# Designing a minibinder against CyaY

CyaY is a bacterial iron donor protein of the frataxin family. The site considered here is the face of its β-sheet, with the adjoining loops and a short helix.

Target sequence: MSSEGISERDFERAADDTLRLLERALDGVDGLEVDLQMGVLTVEFGDGTKYVINSHRAARQIWMAAERTAWHFDPREGGARWQASKDGAELWTTVEGVLSRKLGSPVELPR

Starting binder, a helical chain of 84 residues: NFEEVLVRLRGILKKFREIALRFIKNAKKDKDARKRFKKVVDKRMTLILKLAKDNGLDDEELSFLENAFFDVLFRILKEARKAQ

Predicted complex (target, then binder):
């Protein structure tokens, strides 16, 4: 844990890398369309439901909106891991959980 | 008063859409278009947080503002994809 927190440059690099990895992993999941456009990750389902995952530089957080809920994930280990500020939920595990509920079957994303 | 917050939110979202669409429309001619778009998004997210903080909104109320913002962001990106 850094005494000053993550720098803007390190945050943006880590967040961008994370969104790219998520896009790659999500591209392998049936039942959704994933897109990374202008640095914003979007997921759309056949019924018109959508999720958005994006970074917020000023807050040094990745934000996710899904199922009328929003999560704010703080970087850990220089951005190698991301945990929700409210309850410590891990980003990838949260995405898997939301997808599993939406698609009605277990989803495991390759890391 | 939450209704006043919603009026302010609508103003923030309207301006966001105007500015963001301008940068996306110029993306082919401006290699910095992604950076400019990301700055606009970041500024609007910060304004959403400030609006919530200034009005003492709870987590559920903030989540509502955030989801409204992301709905607009999603629509903007979808419009841009169709134009490609």
């Amino acid at each position: 844990m850094s005494s000053e927190g993550i720098s803007e440059r390190d945050f943006e690099r880590a967040a961008d890398d994370t969104l790219r990895l998520l896009e790659r992993a999500l591209d392998g999941v049936d039942g959704l369309e994933v897109d990374l456009q202008m640095g914003v990750l979007t997921v759309e389902f056949g019924d018109g439901t959508k999720y958005v995952i994006n970074s917020h530089r000023a807050a040094r957080q990745i934000w996710m909106a899904a199922e009328r809920t929003a999560w704010h994930f703080d970087p850990r280990e220089g951005g190698a891991r991301w945990q929700a500020s409210k309850d410590g939920a891990e980003l990838w595990t949260t995405v898997e959980g939301v997808l599993s509920r939406k698609l009605g079957s277990p989803v495991e994303l390759p890391r | 008063n939450f209704e006043e917050v919603l009026v302010r939110l609508r103003g923030i979202l309207k301006k966001f859409r105007e500015i963001a669409l301008r940068f996306i429309k110029n993306a082919k001619k401006d290699k910095d278009a992604r950076k400019r778009f990301k700055k606009v998004v970041d500024k609007r997210m910060t304004l959403i947080l400030k609006l919530a903080k200034d009005n003492g909104l709870d987590d559920e109320e903030l989540s509502f503002l955030e989801n409204a913002f992301f709905d607009v962001l999603f629509r903007i990106l979808k419009e841009a994809r169709k134009a490609q």

All structures and binding outcomes here are computed predictions, and none has been measured. Each candidate applies swaps to the best binder so far, called the working design.

## D71Y + R81Q

In the binder's third helix, D71 and R81 form salt bridges with the target's K50 and D35, respectively. Is the binder predicted to attach better after these swaps?

No, it attaches less well in the model. Y71 only grazes K50, and Q81 keeps a hydrogen bond to D35. Losing the charge pairs probably hurts, though their separate costs are unknown.

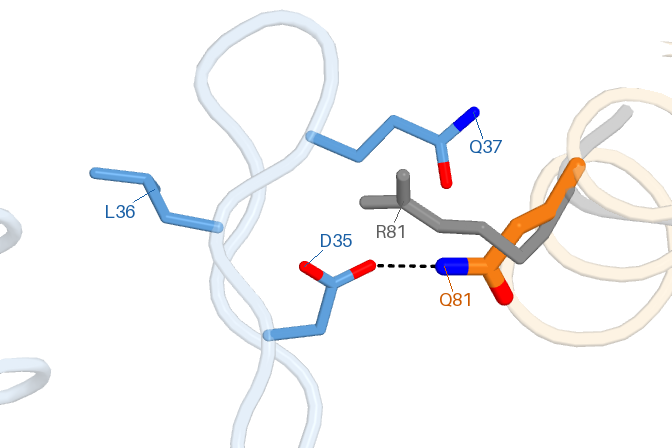
R81Q near the target's D35 and Q37, with the old side chain gray, the new one orange and target residues blue. These views use one predicted model apiece and draw its polar contacts as dashes; some don't hold up in repeat predictions, and the text doesn't count them.

## T46L + L73T + L77V

T46, in the second helix, hydrogen-bonds to the target's H56. In the third, L73 touches the target's V40, and L77 its Q37, M38 and V40. Is this candidate a better predicted binder?

No, it is predicted to be poorer. L46 rests against H56 without hydrogen bonds, T73 still meets V40, and V77 no longer reaches M38. Lost hydrogen bonding and thinner hydrophobic cover could both contribute.

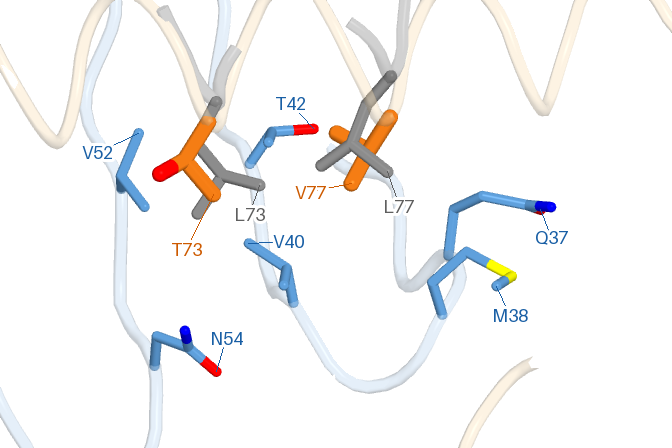
L77V and L73T near the target's Q37, M38 and V40.

## E66H

E66, in the third helix, lies against the target's W63 and A70 and hydrogen-bonds to its H72. Does histidine make the modelled binder less sticky?

No, it is predicted to be equally sticky. H66 preserves these interactions and adds packing with the target's M64 and H72, suggesting that negative charge is dispensable here. The starting binder remains the working design.

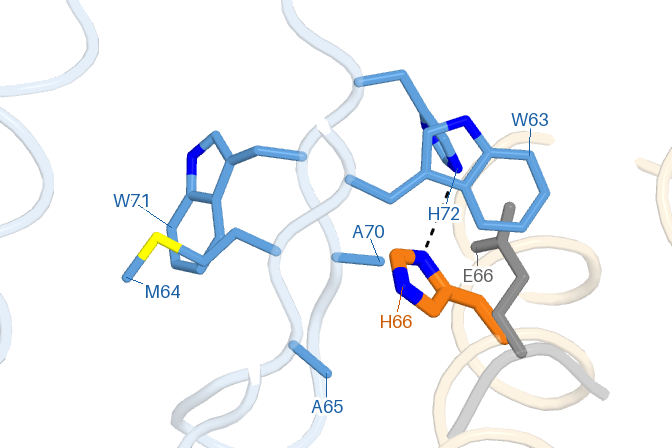
E66H beside the target's W63, A70 and H72.

## L73F

L73 sits against the target's V40, on a strand. Does phenylalanine improve predicted attachment?

No, modelled attachment is far weaker. F73 still touches V40, but contacts shift along the helix: the binder's E66, N67 and F70 lose the target's A70, R68 and W63, respectively. The ring may be too bulky, nudging the helix out of place.

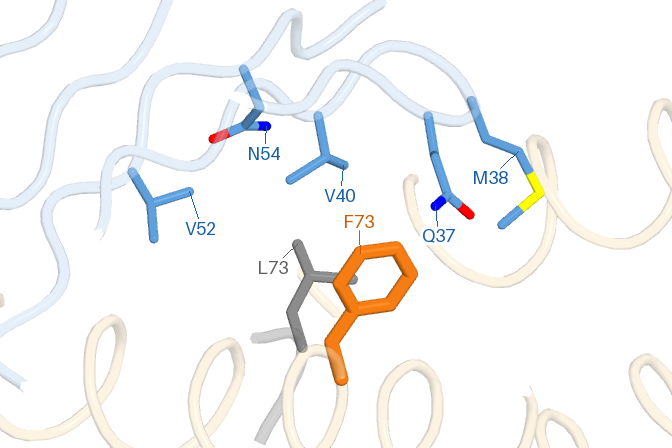
L73F near the target's V40, V52 and N54.

## M45V + K78H

M45, in the second helix, lies against the target's H56 and W63. K78, in the third, forms a salt bridge with its E44. Is this version expected to outperform the working design?

No, it is a much poorer predicted binder. V45 retains both neighbours, but H78 hardly reaches E44, and the binder's T46 loses its backbone hydrogen bond to H56. A shorter, mostly neutral histidine replaces lysine poorly in a salt bridge, though either swap could be responsible.

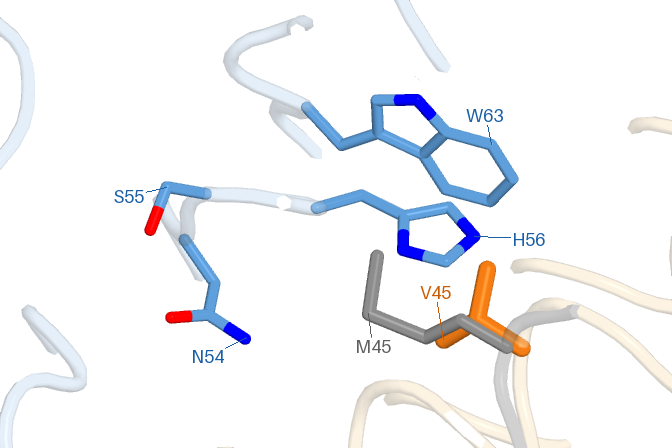
M45V beside the target's H56 and W63.

## A33I + R81K

A33, in the second helix, just brushes the target's M38, while R81 pairs with its D35. Does predicted stickiness fall?

No, it stays about level in the model. I33 settles against M38 and K81 keeps the salt bridge, while the binder's T46 loses its backbone bond to the target's H56. Lysine seems an adequate partner for D35, but neither swap is kept.

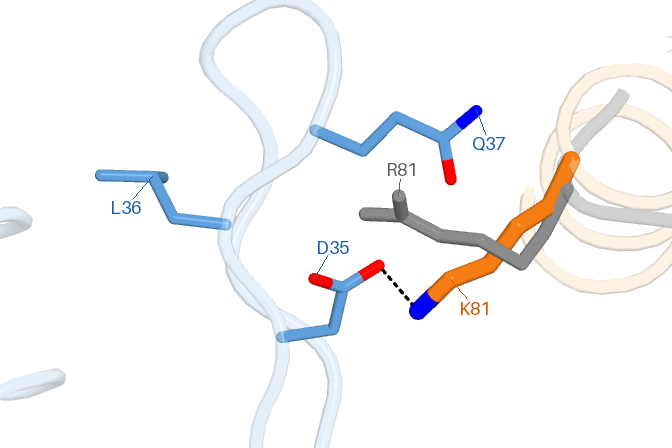
R81K near the target's D35 and Q37.

## V41W + M45W

In the second helix, V41 skims the target's N54, and M45 contacts its H56 and W63. Is the binder predicted to attach better with tryptophans here?

No, it attaches far less well in the model. Both rings meet H56 and W63, but the binder's T46 loses its hydrogen bonds to H56 and its E66 leaves W63. Such large rings plausibly crowd out existing interactions.

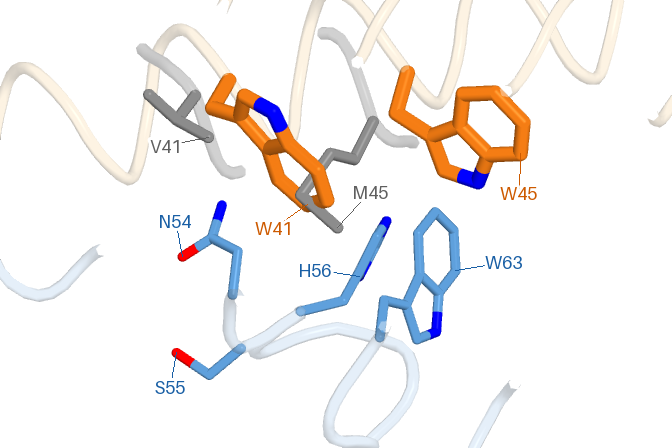
M45W and V41W near the target's N54, H56 and W63.

## L77R + A80D

L77 covers the target's Q37, M38 and V40, while A80, a turn further along, scarcely meets Q37. Does this make a better predicted binder?

No, the predicted binder is far poorer, and its placement is too uncertain to describe contacts. Arginine on a largely hydrophobic patch, or aspartate near the target's acidic D35, could be unfavorable.

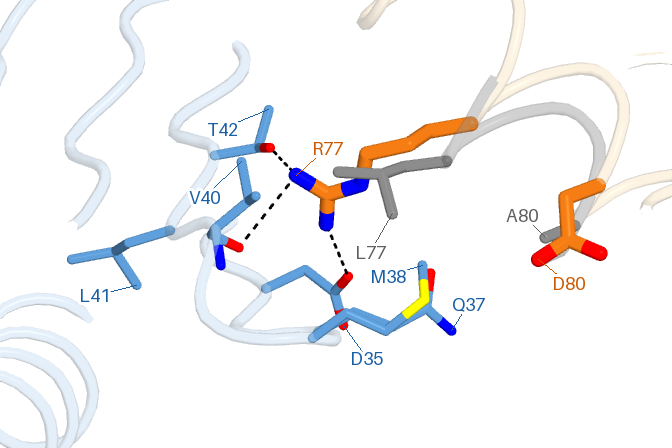
L77R and A80D near the target's D35, Q37, M38 and V40.

## F37Y + D42T + F70Y

In the second helix, F37 touches the target's M38, while D42 forms a salt bridge with its R57 and hydrogen-bonds to the R57 and A58 backbone. In the third, F70 rests on the target's V52, W63 and A65. Is this candidate expected to be less sticky?

Yes, far less in the prediction, which yields no reliable binding arrangement. Threonine lacks aspartate's charge, and a tyrosine hydroxyl may suit F70's hydrophobic surroundings poorly, but the effects cannot be separated.

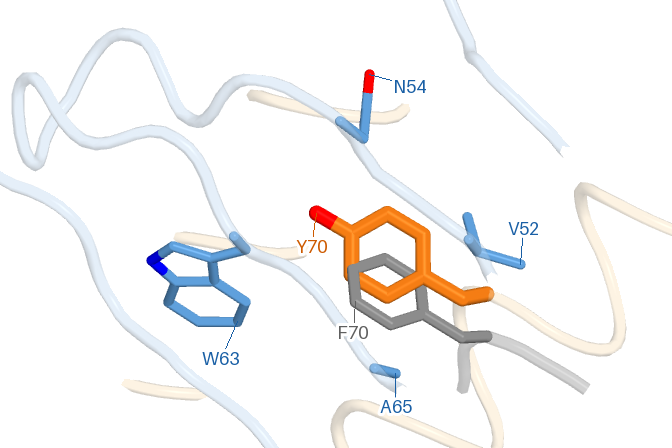
F70Y, laid onto the earlier design's pose, near the target's V52, W63 and A65.

## M45Q + S63D

M45 contacts the target's H56 and W63. S63, in the third helix, only grazes its R68, T69 and A70. Does predicted attachment improve?

Yes, the modelled binder attaches better and becomes the working design. Q45 keeps both neighbours and adds a hydrogen bond to the target's N54. D63 meets T69 and A70, hydrogen-bonds to the A70 backbone and forms a salt bridge with the target's K86. Either swap may help by adding polar partners with little added bulk.

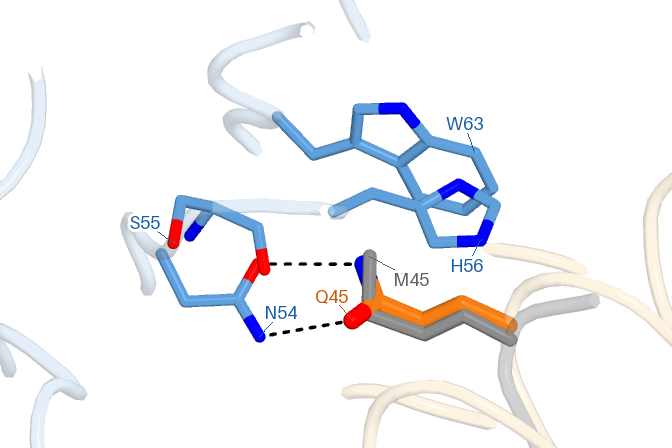
M45Q beside the target's N54, H56 and W63.

## E66M + L73F

E66 now touches the target's W63, A70 and H72, hydrogen-bonding to H72, and L73 contacts its V40. Is this a better predicted binder than the working design?

No, it is predicted to be much poorer. M66 retains only W63, F73 stays on V40, and the binder's F74 loses the target's V52. L73F was very costly alone and may suffice to explain this, leaving methionine's effect unclear.

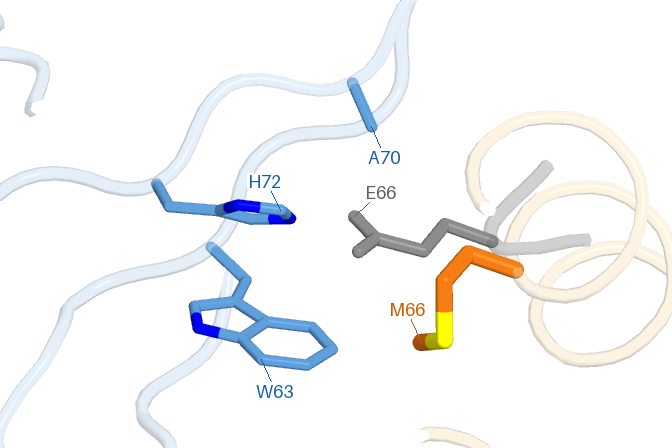
E66M beside the target's W63, A70 and H72.

## K38Y

The binder's K38, in the second helix, lies against the target's loop residue M38. Does tyrosine reduce predicted stickiness?

No, the modelled binder becomes stickier, and Y38 joins the working design. Its partner is still M38, so the contacts alone do not explain the gain. An aromatic face may suit methionine better than a flexible, charged lysine does.

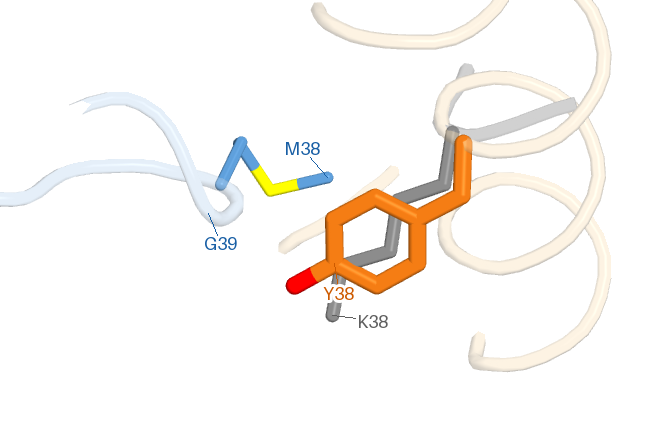
K38Y beside the target's M38 and G39.

## E66V + N67H + R81K

E66 contacts the target's W63, A70 and H72. N67 touches its R68 and hydrogen-bonds to its T69 backbone. R81 pairs with the target's D35 and hydrogen-bonds to its Q37. Is the binder expected to attach better after these swaps?

Yes, predicted attachment improves, and all three enter the working design. V66 keeps W63 and A70 but leaves H72. H67 retains asparagine's contacts and adds the target's A65 and A66, while K81 keeps the salt bridge and leans on Q37. The binder's F70 also reaches the target's M64. A closer fit to the sheet may help, but no single swap can be credited.

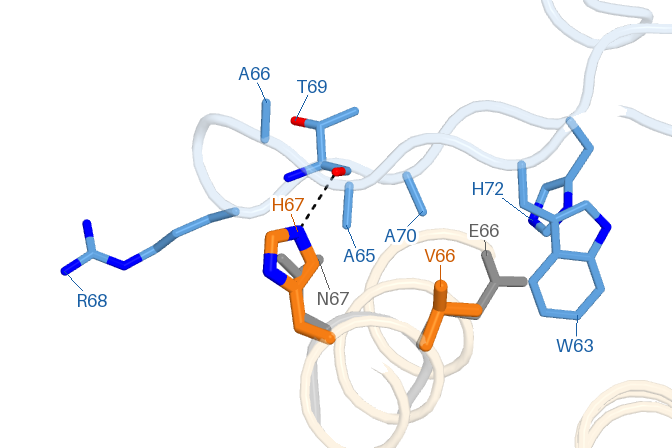
N67H and E66V near the target's W63, A65, R68, T69 and A70.

## F37E

The binder's F37 is among several side chains around the target's M38. Does glutamate there make a better predicted binder?

No, it makes a poorer one in the model. E37 still touches M38, but the binder's R34 no longer does. A carboxylate is probably a worse neighbour for methionine than an aromatic ring.

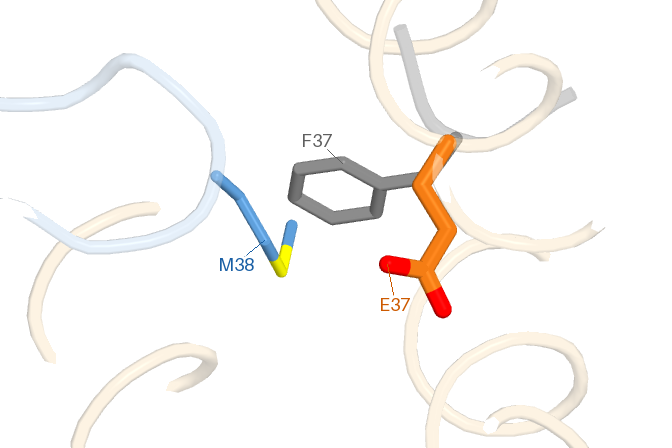
F37E beside the target's M38.

## I24L + F74Y + K81R

I24, in the first helix, touches the target's M38. In the third, F74 lies across its T42, E44 and K50, and K81 pairs with its D35. Does the modelled binder become less sticky?

No, predicted stickiness is about equal. L24 keeps M38, Y74 adds a hydrogen bond to E44, and R81 retains the salt bridge. These conservative swaps seem to preserve the same roles, and the working design stays unchanged.

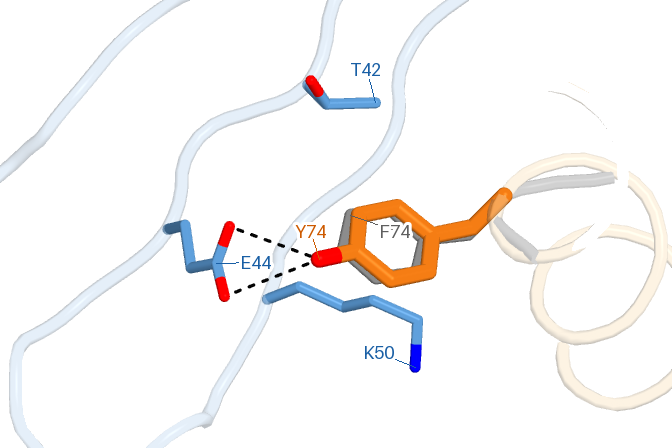
F74Y beside the target's T42, E44 and K50.

## H67N

H67 touches the target's A65, A66 and R68 and hydrogen-bonds to its T69 backbone. Does restoring asparagine improve predicted attachment?

No, modelled attachment is about as before, so H67 stays. N67 keeps R68 and the hydrogen bond but loses both alanines. Histidine's extra contacts apparently add little, suggesting that the earlier three-swap gain did not depend on them.

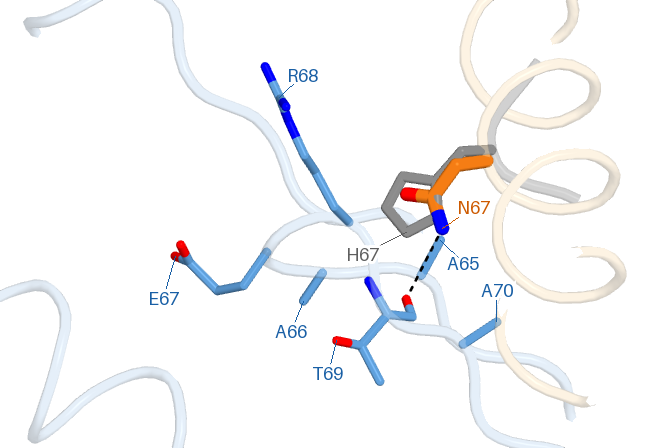
H67N near the target's A65, A66, R68 and T69.

## L49R + L62I + L77I

L49, in the second helix, rests on the target's H56 and W63. In the third, L62 skims its H72, and L77 contacts its Q37 and V40. Is this candidate predicted to be the better binder?

No, it is far poorer in the prediction, with no dependable placement on the target. Burying arginine's charge is a plausible cause, though the β-branched isoleucines could also disturb the helix or its fit.

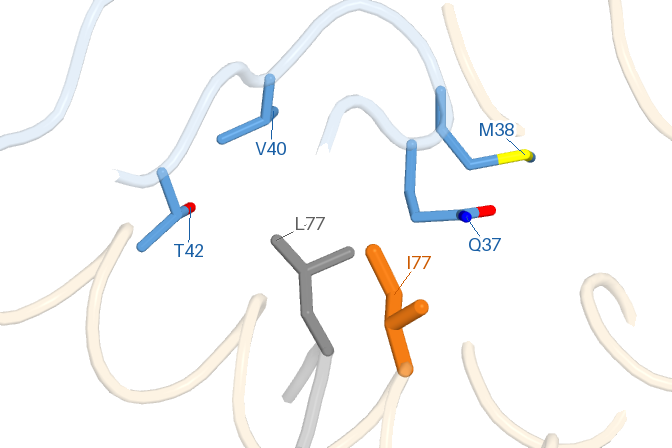
L77I near the target's Q37, M38 and V40.

## The resulting design

The best design carries K38Y + M45Q + S63D + E66V + N67H + R81K. It is predicted to bind far better than the starting binder, with a confidently modelled interface.

Final sequence: NFEEVLVRLRGILKKFREIALRFIKNAKKDKDARKRFYKVVDKRQTLILKLAKDNGLDDEELDFLVHAFFDVLFRILKEAKKAQ

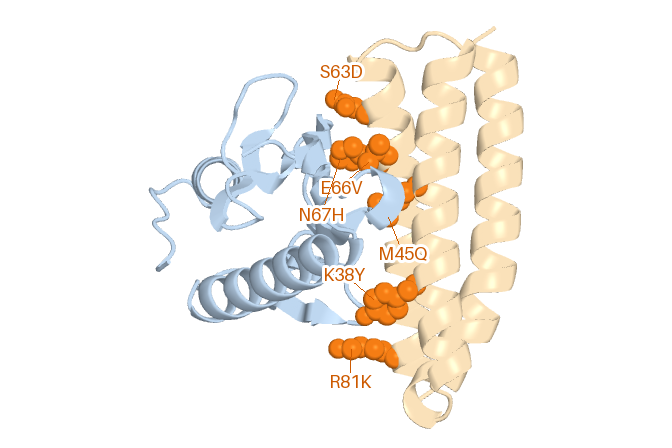
The final complex, with the target pale blue, the binder pale orange and side chains that differ from the start as orange spheres.

## What CyaY wants from a binder

The predictions favor hydrophobic cover of the sheet: the binder's L49 and V66 against the target's W63, F70 over its V52, W63 and A65, and L73 and L77 on its V40. Around the target's M38, they favor aromatics at binder positions 37 and 38. These aromatics and L73 have support from single swaps, while the other preferences rest mainly on combined swaps and modelled contacts.

Around this core, the favored design supplies polar partners. Its D42, Q45, T46 and D63 hydrogen-bond to the target's R57–A58 backbone, N54, H56 and A70 backbone, respectively. Histidine or asparagine at binder position 67 reaches the target's T69 backbone. The binder's D71, K78 and K81 complement the target's K50, E44 and D35, and arginine also appears acceptable at 81.

The predictions disfavor phenylalanine at binder position 73 and glutamate at 37. Less directly, they argue against paired tryptophans at 41 and 45, arginine at 49 or 77, and removing the charge pairs at the edge of the site.